The target is a DUF1904 domain-containing protein from Shewanella.

Target sequence: MPHIRVSGIPEAAVATLSIDLLKALADICQAKPESFILDWINSNSYRDGDQIKDIAQVEVLWFPKDPETHHRAQTVIREALLKVYPGLKHVIVMFRELEPSTYYKDGQHY

Starting antibody Fv, numbered sequentially along each chain: VH: QVQLQESGPGLVKPSQTLSLTCTVSGYLNVNLGMWNWIRQHPGKGLEWIGYINQNGATNYNPSLKSRVTISRDTSKNQFSLKLSSVTAADTAVYYCARFAVGSDYWGQGTLVTVSS VL: DVVMTQSPLSLPVTLGQPASISCRSSQSPLDDYGNSVLEWFQQRPGQSPRLLIYGRYYRASGVPDRFSGSGSGTDFTLKISRVEAEDVGVYYCYQMREFLTTFGQGTKLEIK

Computed backbone of the complex, before any changes:
């Protein structure tokens, strides 16, 4: 079950993402949109004492994927963010690989 | 199952305000996403007019900005275009649209003629 | 302002032959503040436009695999590997960057 965590944009923009982004990612993974969890992360980022307001950060936690899947997923994520919050200077997408035997849902692992 | 439909007068007199409404039906809500107006002059290409986003903020084509207002009515699930002080040069097919990732939604287009 | 310049503006093609359409963004690297959205749209005669290519490379749902996109920096290309009769229409490149959306002038594809 992929987990997508977004920070650096307003909650309303993340709610908008949930309409189409999860379907697009599910198509890439040949999975159902219901297998995806999208979280808005309420956080403030700083550099040299100033709040950063034009960088979005996206953390994707999922099972192993090949490089083409990563490239397509980050493209879909980046474009979706720009289409809900076009003032972004940078969109950062990080993929974290989950180990199936250590990922539990309702008491069972994969 | 998402449909966009333009409505409004097909004929507008010079110096008046062109007013169009896009009705959104299906699962999408106008307070989510970015909602666009685009026009196409007879025999010409597409010209972006502007959008309204989920926060109600607008951005307009600089060439039209002084004459354009885009607004929304969430209770009717609609967003609207007003273009003031029209001339014959504003005769075009007007489209409403939402651009999603990997997919898009367009109205059918409505011809607006500016003529005496 | 951003200008998207397409070449050619008129493209007569023999049925079954390849076609290639170029698009160039006027934005210099010094004026680039980050990401942009780069897409291609098709408008068949008498119809509303539809998305063909998103993310520079990826076909939208229902788009045949004879369509492909490529490019980097300010230069982008749409290719049709074998033109079919239903491909007649006008093709637009599209950029959304910062707060502005810009279409190219369009390329009219016709069968010779």
């Amino acid at each position: 079950m992929p987990h997508i965590r977004v920070s650096g944009i307003p909650e309303a923009a993340v709610a908008t993402l949930s309409i189409d982004l999860l379907k697009a990612l599910a198509d890439i993974c040949q999975a159902k949109p219901e297998s995806f969890i999208l979280d808005w992360i309420n956080s403030n980022s700083y550099r040299d004492g100033d709040q950063i307001k034009d960088i979005a950060q996206v953390e994707v936690l999922w099972f192993p994927k090949d490089p083409e899947t990563h490239h397509r997923a980050q493209t879909v994520i980046r474009e979706a963010l720009l289409k809900v919050y076009p003032g972004l200077k940078h969109v950062i997408v990080m993929f974290r690989e989950l180990e199936p035997s250590t990922y539990y849902k309702d008491g069972q692992h994969y | 199952q998402v449909q966009l439909q333009e409505s409004g007068p097909g004929l507008v007199k010079p110096s008046q305000t062109l007013s169009l409404t896009c009705t959104v039906s299906g699962y999408l809500n106008v307070n989510l996403g970015m909602w666009n107006w685009i026009r196409q002059h007879p025999g010409k290409g597409l010209e972006w007019i502007g959008y309204i986003n989920q926060n109600g903020a607008t951005n307009y084509n600089p060439s039209l900005k002084s004459r354009v207002t885009i607004s929304r009515d969430t209770s009717k699930n609609q967003f609207s275009l007003k273009l003031s002080s029209v001339t014959a040069a504003d005769t075009a097919v007007y489209y409403c649209a939402r651009f999603a990732v990997g997919s898009d939604y367009w109205g059918q287009g409505t011809l607006v003629t500016v003529s005496s | 302002d951003v200008v998207m310049t397409q070449s050619p503006l008129s493209l007569p093609v023999t049925l079954g032959q390849p076609a290639s359409i170029s698009c160039r963004s006027s934005q210099s690297p010094l004026d680039d503040y980050g990401n942009s959205v780069l897409e291609w749209f098709q408008q068949r005669p008498g119809q509303s436009p539809r998305l063909l290519i998103y993310g520079r490379y990826y076909r939208a749902s229902g788009v045949p695999d004879r369509f492909s996109g490529s490019g980097s920096g300010t230069d982008f290309t749409l290719k049709i590997s074998r033109v079919e009769a239903e491909d007649v229409g006008v093709y637009y490149c599209y950029q959304m960057r910062e707060f502005l959306t810009t279409f190219g002038q369009g390329t009219k594809l016709e069968i010779k």

Every structure and outcome here comes from computation, so the verdicts reflect predicted interfaces rather than measured affinities.

The binder bearing heavy-chain L32T and light-chain E39I/E98T/F99A is predicted to stick to the target far worse than the starting design, which remains the running best. It cannot be placed reliably on the target, so only the old contacts offer clues. Heavy-chain Leu32 rests on the target's Ile19. Light-chain Glu39 forms a salt bridge with the target's Lys83, Glu98 grazes its Pro86, and Phe99 covers its Pro86 and Gly87. Losing the salt bridge or the aromatic ring could be costly, but the effects cannot be separated.

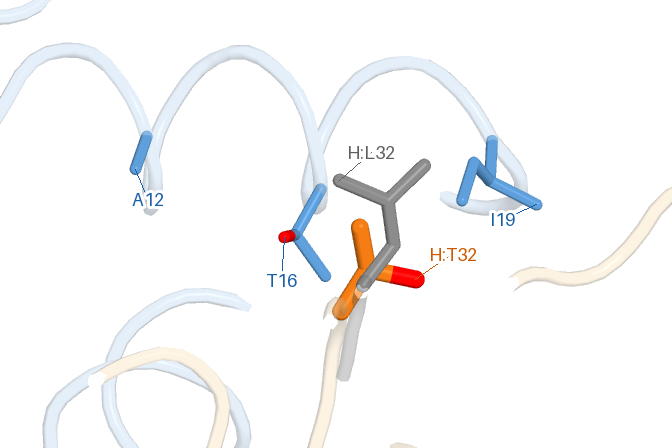
Heavy-chain L32T overlaid on the earlier pose near the target's Ala12, Thr16 and Ile19, with the old side chain gray, the new one orange and target residues blue. In every panel, a dashed line is a polar contact in that particular model; the discussion ignores those that don't recur across predictions.

Against the running best, the variant with heavy-chain L32T and light-chain G34N ties on predicted affinity and is not kept. Thr32 still meets the target's Ile19. Asn34 lies against the target's Arg78 and makes a backbone hydrogen bond to it, while neighboring Asn35 loses the target's Leu82. Threonine looks tolerable here, which points to the light-chain mutations in the previous design.

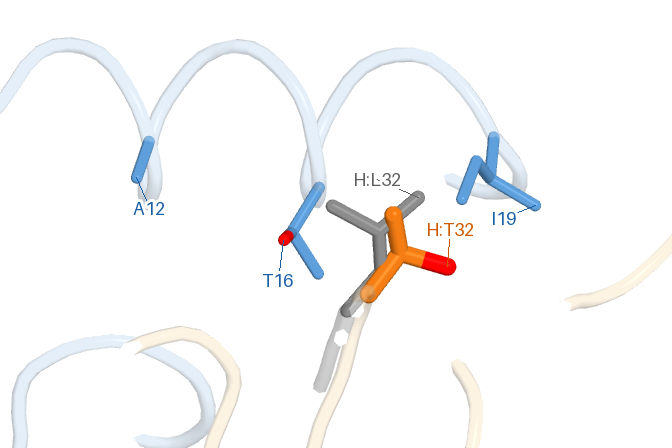
Heavy-chain L32T beside the target's Ala12, Thr16 and Ile19.

The light-chain L38G/G55D/Y58F/F99Y change seems to hurt predicted binding badly, leaving no dependable model of the complex. In the running best, Leu38 skims the target's Glu79 and Gly55 hydrogen-bonds to it through the backbone, so Asp55 may bring like charges together. Phe58 lacks the hydroxyl available for Tyr58's hydrogen bond to the target's His71, and Tyr99 adds a hydroxyl near its Pro86 and Gly87. Any of these could contribute.

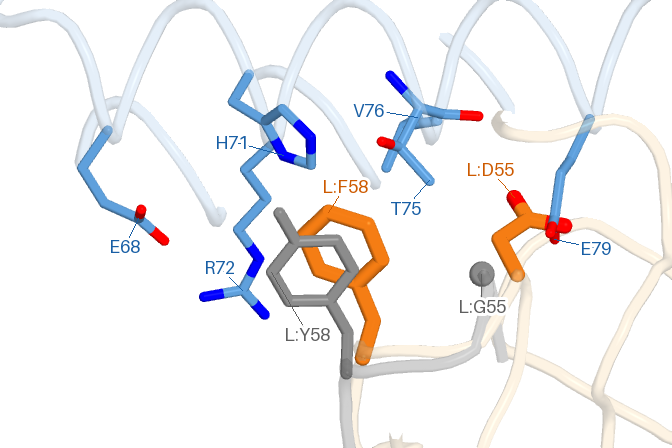
Light-chain Y58F and G55D overlaid on the earlier pose near the target's His71, Arg72, Thr75 and Glu79.

The heavy-chain Y27W variant brings no predicted gain or loss and is set aside. Tyr27, in CDR-H1, only brushes the target's Ile19 and Asp20, whereas the larger tryptophan settles against its Ile19 and Lys23. More contact does not automatically make a better design.

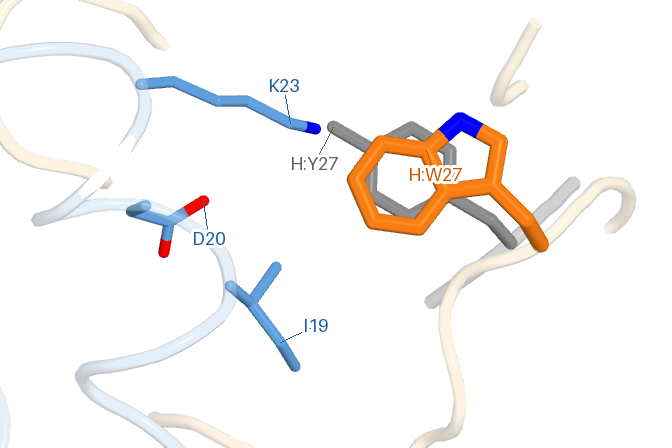
Heavy-chain Y27W with the target's Ile19, Asp20 and Lys23.

For light-chain N35L/V37I, the computed verdict is an improved binder, and it becomes the running best. Both positions are in CDR-L1. Asn35 lies against the target's Arg78 and Leu82, while Leu35 turns to its Lys89 and His90. Ile37 keeps valine's partners, the target's Glu79, Leu82 and Lys83, with an extra carbon. Long charged side chains have nonpolar stems, and both mutations plausibly cover such surface better, though neither is tested alone.

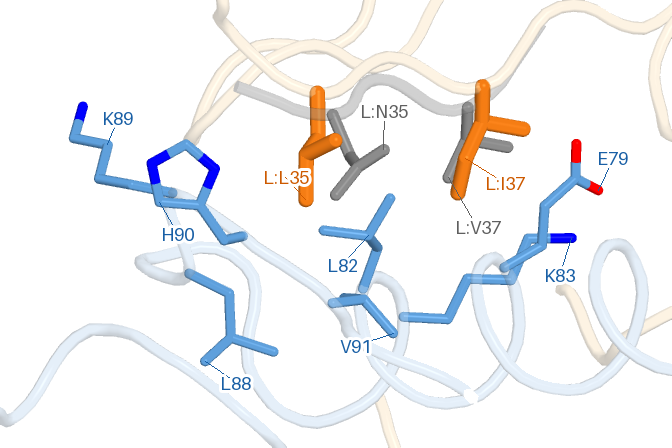
Light-chain N35L/V37I among the target's Glu79, Leu82, Lys83, Lys89 and His90.

Given heavy-chain V101W and light-chain E39R/M96W/F99W, the variant is expected to fall far short of the running best. No trustworthy binding arrangement emerges. Heavy-chain Val101 sits against the target's Asp20, Val76 and Ala80, light-chain Met96 against its Lys83 and Pro86, and light-chain Phe99 against its Pro86 and Gly87. Tryptophans may overfill these spaces, and Arg39 replaces an attraction to the target's Lys83 with a likely repulsion.

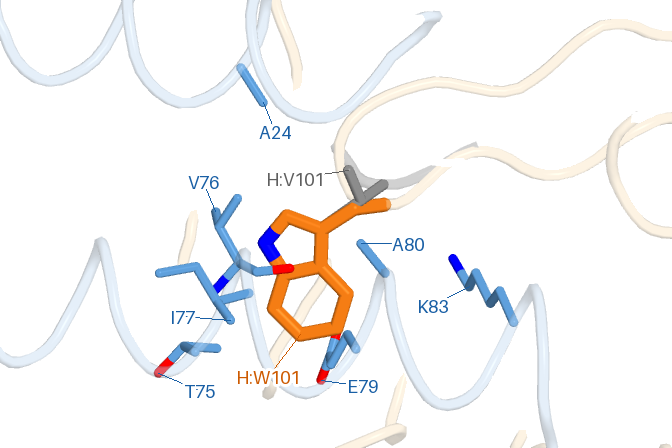
Heavy-chain V101W overlaid on the earlier pose near the target's Val76, Glu79, Ala80 and Lys83.

The binder bearing heavy-chain A100Y and light-chain G55H is predicted to hold the target far less well than the running best, and its position is uncertain. Both mutations enlarge small residues whose backbones approach the target. Ala100 touches the target's Asp20 and makes a backbone hydrogen bond to its Lys83, as Gly55 does to its Glu79. A ring at either position might prevent that close approach.

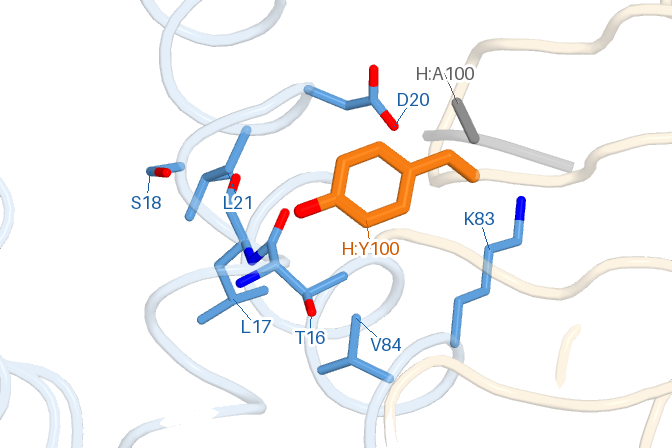
Heavy-chain A100Y overlaid on the earlier pose near the target's Leu17, Asp20, Lys83 and Val84.

Against the running best, light-chain Y58R loses heavily on predicted affinity and yields no reliable complex. This time a single mutation is responsible. Tyr58, in CDR-L2, hydrogen-bonds to the target's His71 and lays its ring against Arg72 and Thr75. Arginine gives up that ring and brings a positive charge toward the target's Arg72, both plausible causes.

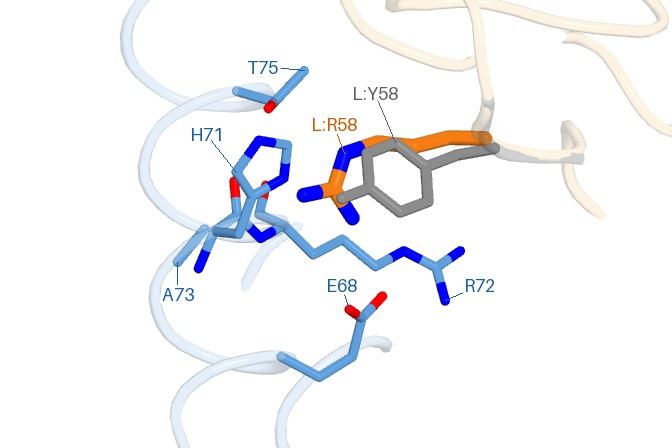
Light-chain Y58R overlaid on the earlier pose near the target's His71, Arg72 and Thr75.

The light-chain E39R/Y58R change also seems to hurt greatly, with no credible bound state predicted. Glu39 sits close to the target's Glu79, so reversing its charge might relieve a repulsion, but it also forfeits the salt bridge to the target's Lys83. Since Y58R is so damaging alone, this design shows only that E39R does not rescue it.

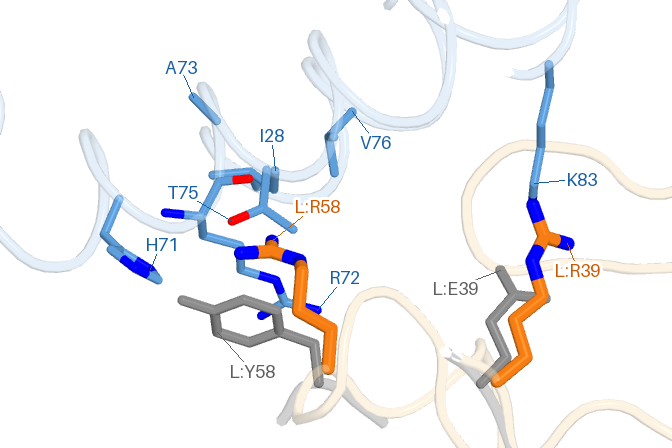
Light-chain E39R/Y58R overlaid on the earlier pose near the target's His71, Arg72, Thr75 and Lys83.

The heavy-chain Y27Q variant leaves predicted binding about where it was and is not kept. In the current running best, Tyr27 leans on the target's Ile19 and hydrogen-bonds to its Lys23, while Gln27 makes no lasting contact. With tryptophan also neutral, this position appears to contribute little.

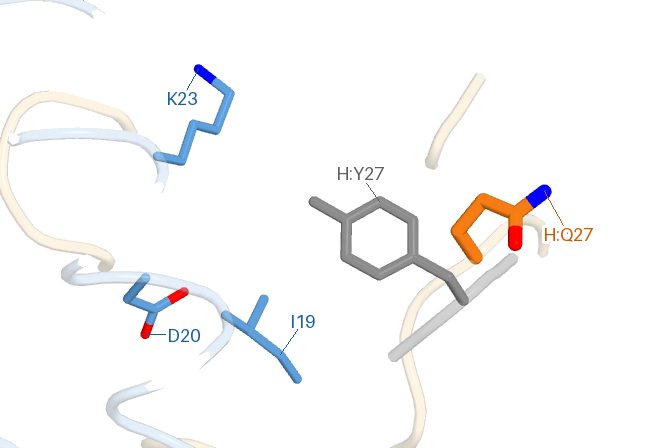
Heavy-chain Y27Q with the target's Ile19, Asp20 and Lys23.

For light-chain Y54R, the computed verdict is a severely impaired binder that finds no convincing place on the target. Tyr54 belongs to the framework, yet it hydrogen-bonds to the target's Arg72 and touches its Val76. As at position 58, an aromatic residue next to Arg72 becomes a positive one, suggesting that this patch dislikes added positive charge, needs the rings, or both.

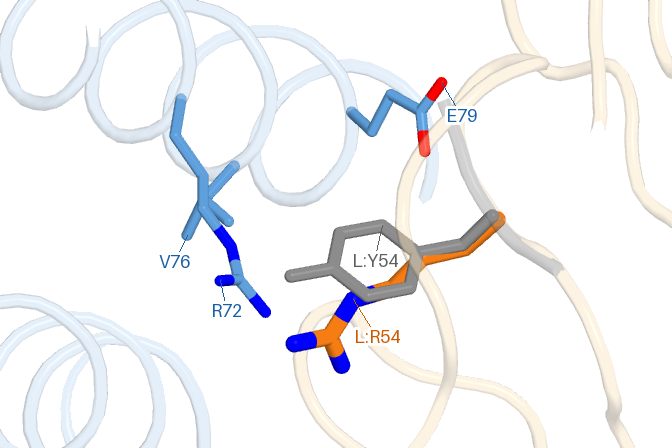
Light-chain Y54R overlaid on the earlier pose near the target's Arg72, Val76 and Glu79.

Given light-chain Y33Q, the variant is expected to roughly equal the running best, which stays. Tyr33 has no persistent target contact, and Gln33 only grazes the target's Lys89. Elsewhere, heavy-chain Leu32 slips off the target's Thr16. Position 33 seems too peripheral for this exchange to matter.

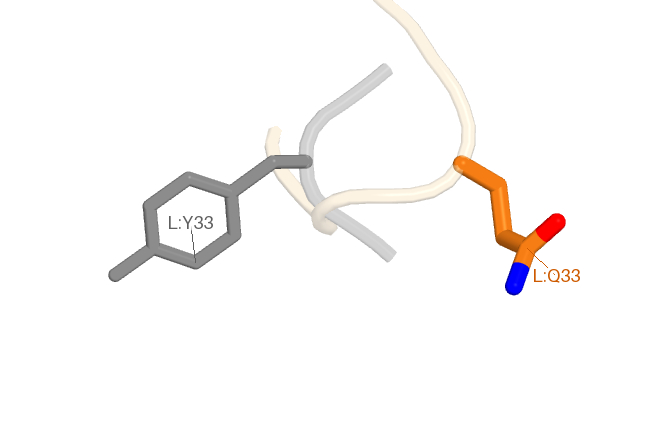
Light-chain Y33Q, with the old binder overlaid on the new pose and no target residue close enough to draw.

The binder bearing heavy-chain L32H is predicted to stick better than the running best and takes its place. Leu32, in CDR-H1, touches the target's Thr16 and Ile19. His32 keeps those contacts, extends to Ala15 and hydrogen-bonds to Thr16, which heavy-chain Gln54 now touches too. Histidine probably suits this partly polar helix face because it combines a flat surface with hydrogen-bonding nitrogens. The threonine tried earlier is also polar but may be too short to do both jobs.

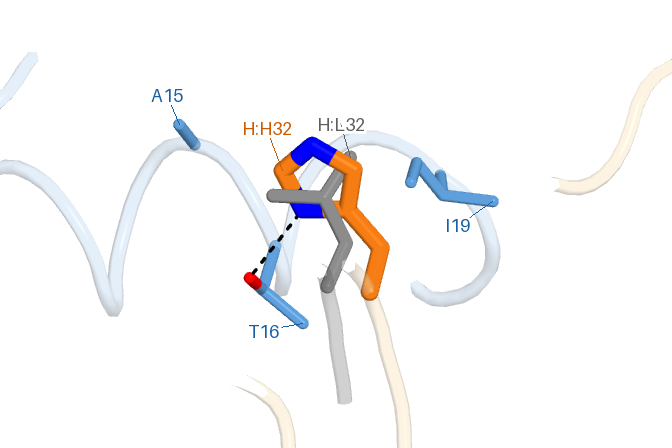
Heavy-chain L32H against the target's Ala15, Thr16 and Ile19.

Against the running best, heavy-chain N31R/F99V loses on predicted affinity. Before and after, position 31 just skims the target's Thr16 and position 99 its Lys83, and heavy-chain Met34 even gains a contact with the target's Pro86. The contacts do not explain the loss, although Phe99 might help support the CDR-H3 loop.

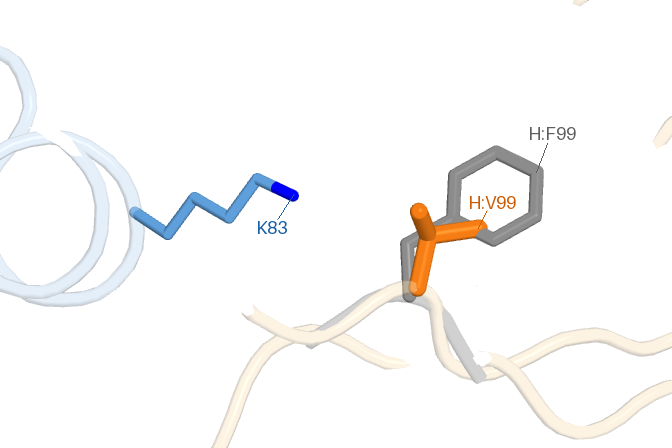
Heavy-chain F99V near the target's Lys83.

The light-chain E98Y change seems to do nothing for predicted binding and is left behind. Glu98, in CDR-L3, lightly touches the target's Pro86 and Lys89, and Tyr98 does the same while also brushing Leu88. Neither side chain engages this target loop firmly.

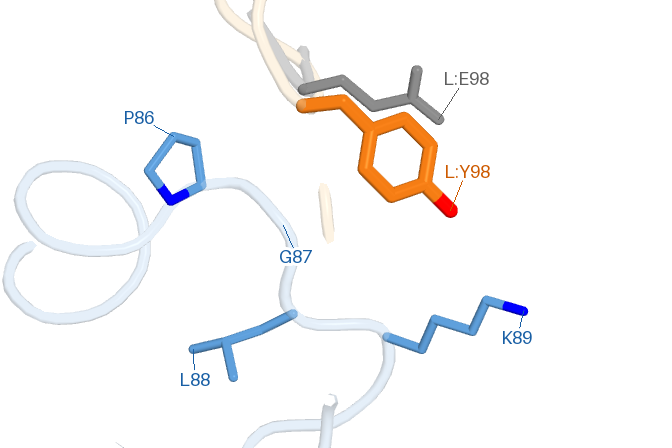
Light-chain E98Y beside the target's Pro86, Gly87, Leu88 and Lys89.

The heavy-chain A100W variant is one to drop, as it is predicted to bind worse. Trp100 keeps alanine's contact with the target's Asp20 and the backbone hydrogen bond to Lys83, and spreads over Leu17, Ala80, Lys83 and Val84. Heavy-chain Val101 and light-chain Tyr57 also gain contacts. However, heavy-chain His32 loses the target's Ala15 and its hydrogen bond to Thr16. The bulky ring may shift the binder enough to spoil a better interaction nearby.

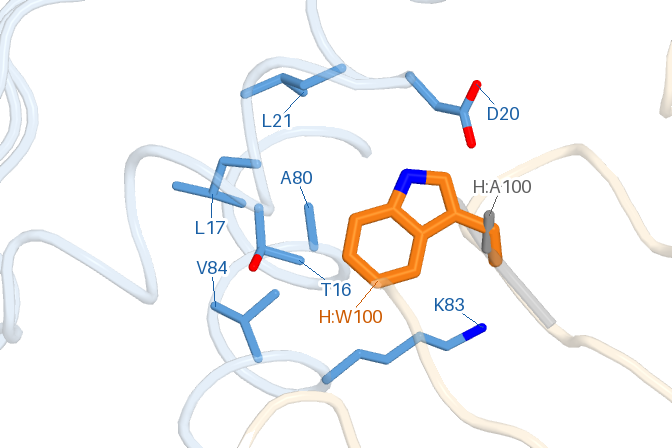
Heavy-chain A100W among the target's Leu17, Asp20, Ala80, Lys83 and Val84.

For light-chain E98G, the computed verdict is an improved binder, and it becomes the running best. Gly98 retains only a faint touch on the target's Pro86 and no longer reaches Lys89, so contacts do not account for the gain. Charge removal alone is an unlikely reason, since tyrosine was neutral in effect. Glycine may instead let CDR-L3 take a more comfortable shape.

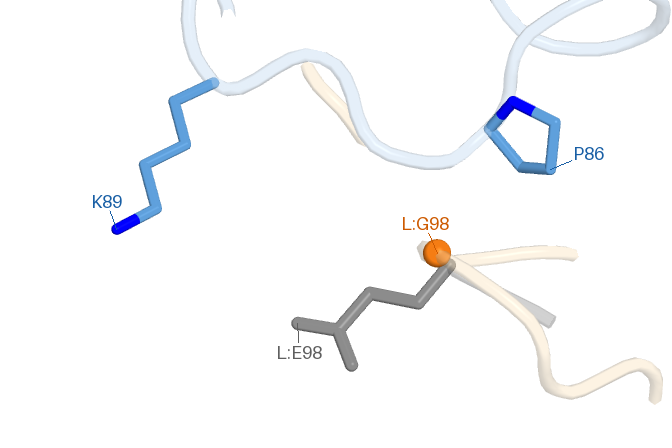
Light-chain E98G near the target's Pro86 and Lys89.

Given heavy-chain N29S/N53L and light-chain L30F/Y33D, the variant is expected to surpass the running best, and all these mutations are kept. Heavy-chain Asn53 only grazes the target's Val84, whereas Leu53 rests against its Pro86, a good nonpolar match. The other mutated positions make no sustained target contact before or after. Heavy-chain Met34 gains the target's Lys83, and light-chain Tyr54 loses its Val76. Leu53 is the most visible explanation, but its effect is not isolated.

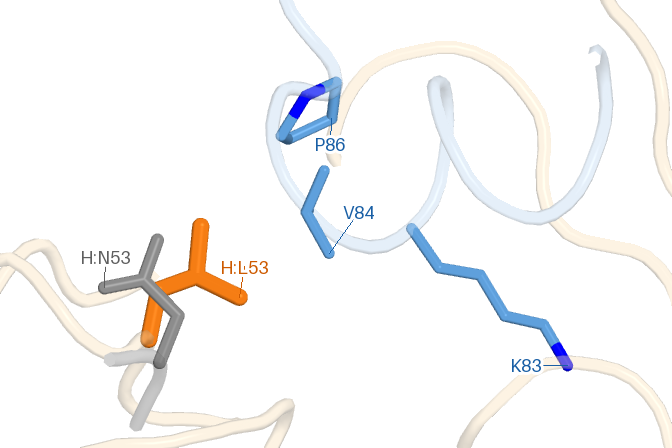
Heavy-chain N53L with the target's Lys83, Val84 and Pro86.

This design is the best overall, with a confidently modelled interface and far better predicted binding than the start. It carries heavy-chain N29S/L32H/N53L and light-chain L30F/Y33D/N35L/V37I/E98G.

Final sequence: VH: QVQLQESGPGLVKPSQTLSLTCTVSGYLSVNHGMWNWIRQHPGKGLEWIGYILQNGATNYNPSLKSRVTISRDTSKNQFSLKLSSVTAADTAVYYCARFAVGSDYWGQGTLVTVSS VL: DVVMTQSPLSLPVTLGQPASISCRSSQSPFDDDGLSILEWFQQRPGQSPRLLIYGRYYRASGVPDRFSGSGSGTDFTLKISRVEAEDVGVYYCYQMRGFLTTFGQGTKLEIK

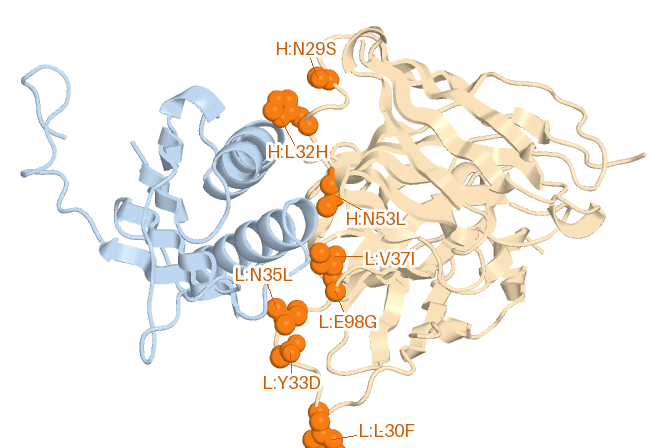
The whole final complex, with the target pale blue, the binder pale orange and side chains that differ from the start as orange spheres.

The predictions favor a binder that spans two target helices and an adjoining loop. On the helix bearing the target's Thr16, Ile19 and Asp20, they favor histidine at heavy-chain 32 for both surface contact and hydrogen bonding. Heavy-chain Arg98 forms a salt bridge to Asp20 in the starting and final designs, though it is never varied.

On the other helix, the target's Lys83 is a hub, making a salt bridge with light-chain Glu39 and a backbone hydrogen bond with heavy-chain Ala100. Position 100 does best small, and the best design keeps compact heavy-chain Val101 and light-chain Gly55 against this helix, alongside nonpolar light-chain Ile37. Near the target's Arg72, light-chain Tyr54 and Tyr58 are worth preserving.

Along the target's loop from Pro86 to Lys89, the favored designs present nonpolar side chains: heavy-chain Leu53 and light-chain Leu35, Met96 and Phe99, with glycine at light-chain 98. Of these, only the glycine is tested alone.

The predictions argue most clearly against arginine in place of the tyrosines beside the target's Arg72, and against tryptophan at heavy-chain 100. Replacing light-chain Glu39, Gly55 or Phe99 also looks risky, though that evidence comes only from combined mutations. Extra contact at the rim, as at heavy-chain 27, brings no predicted benefit by itself.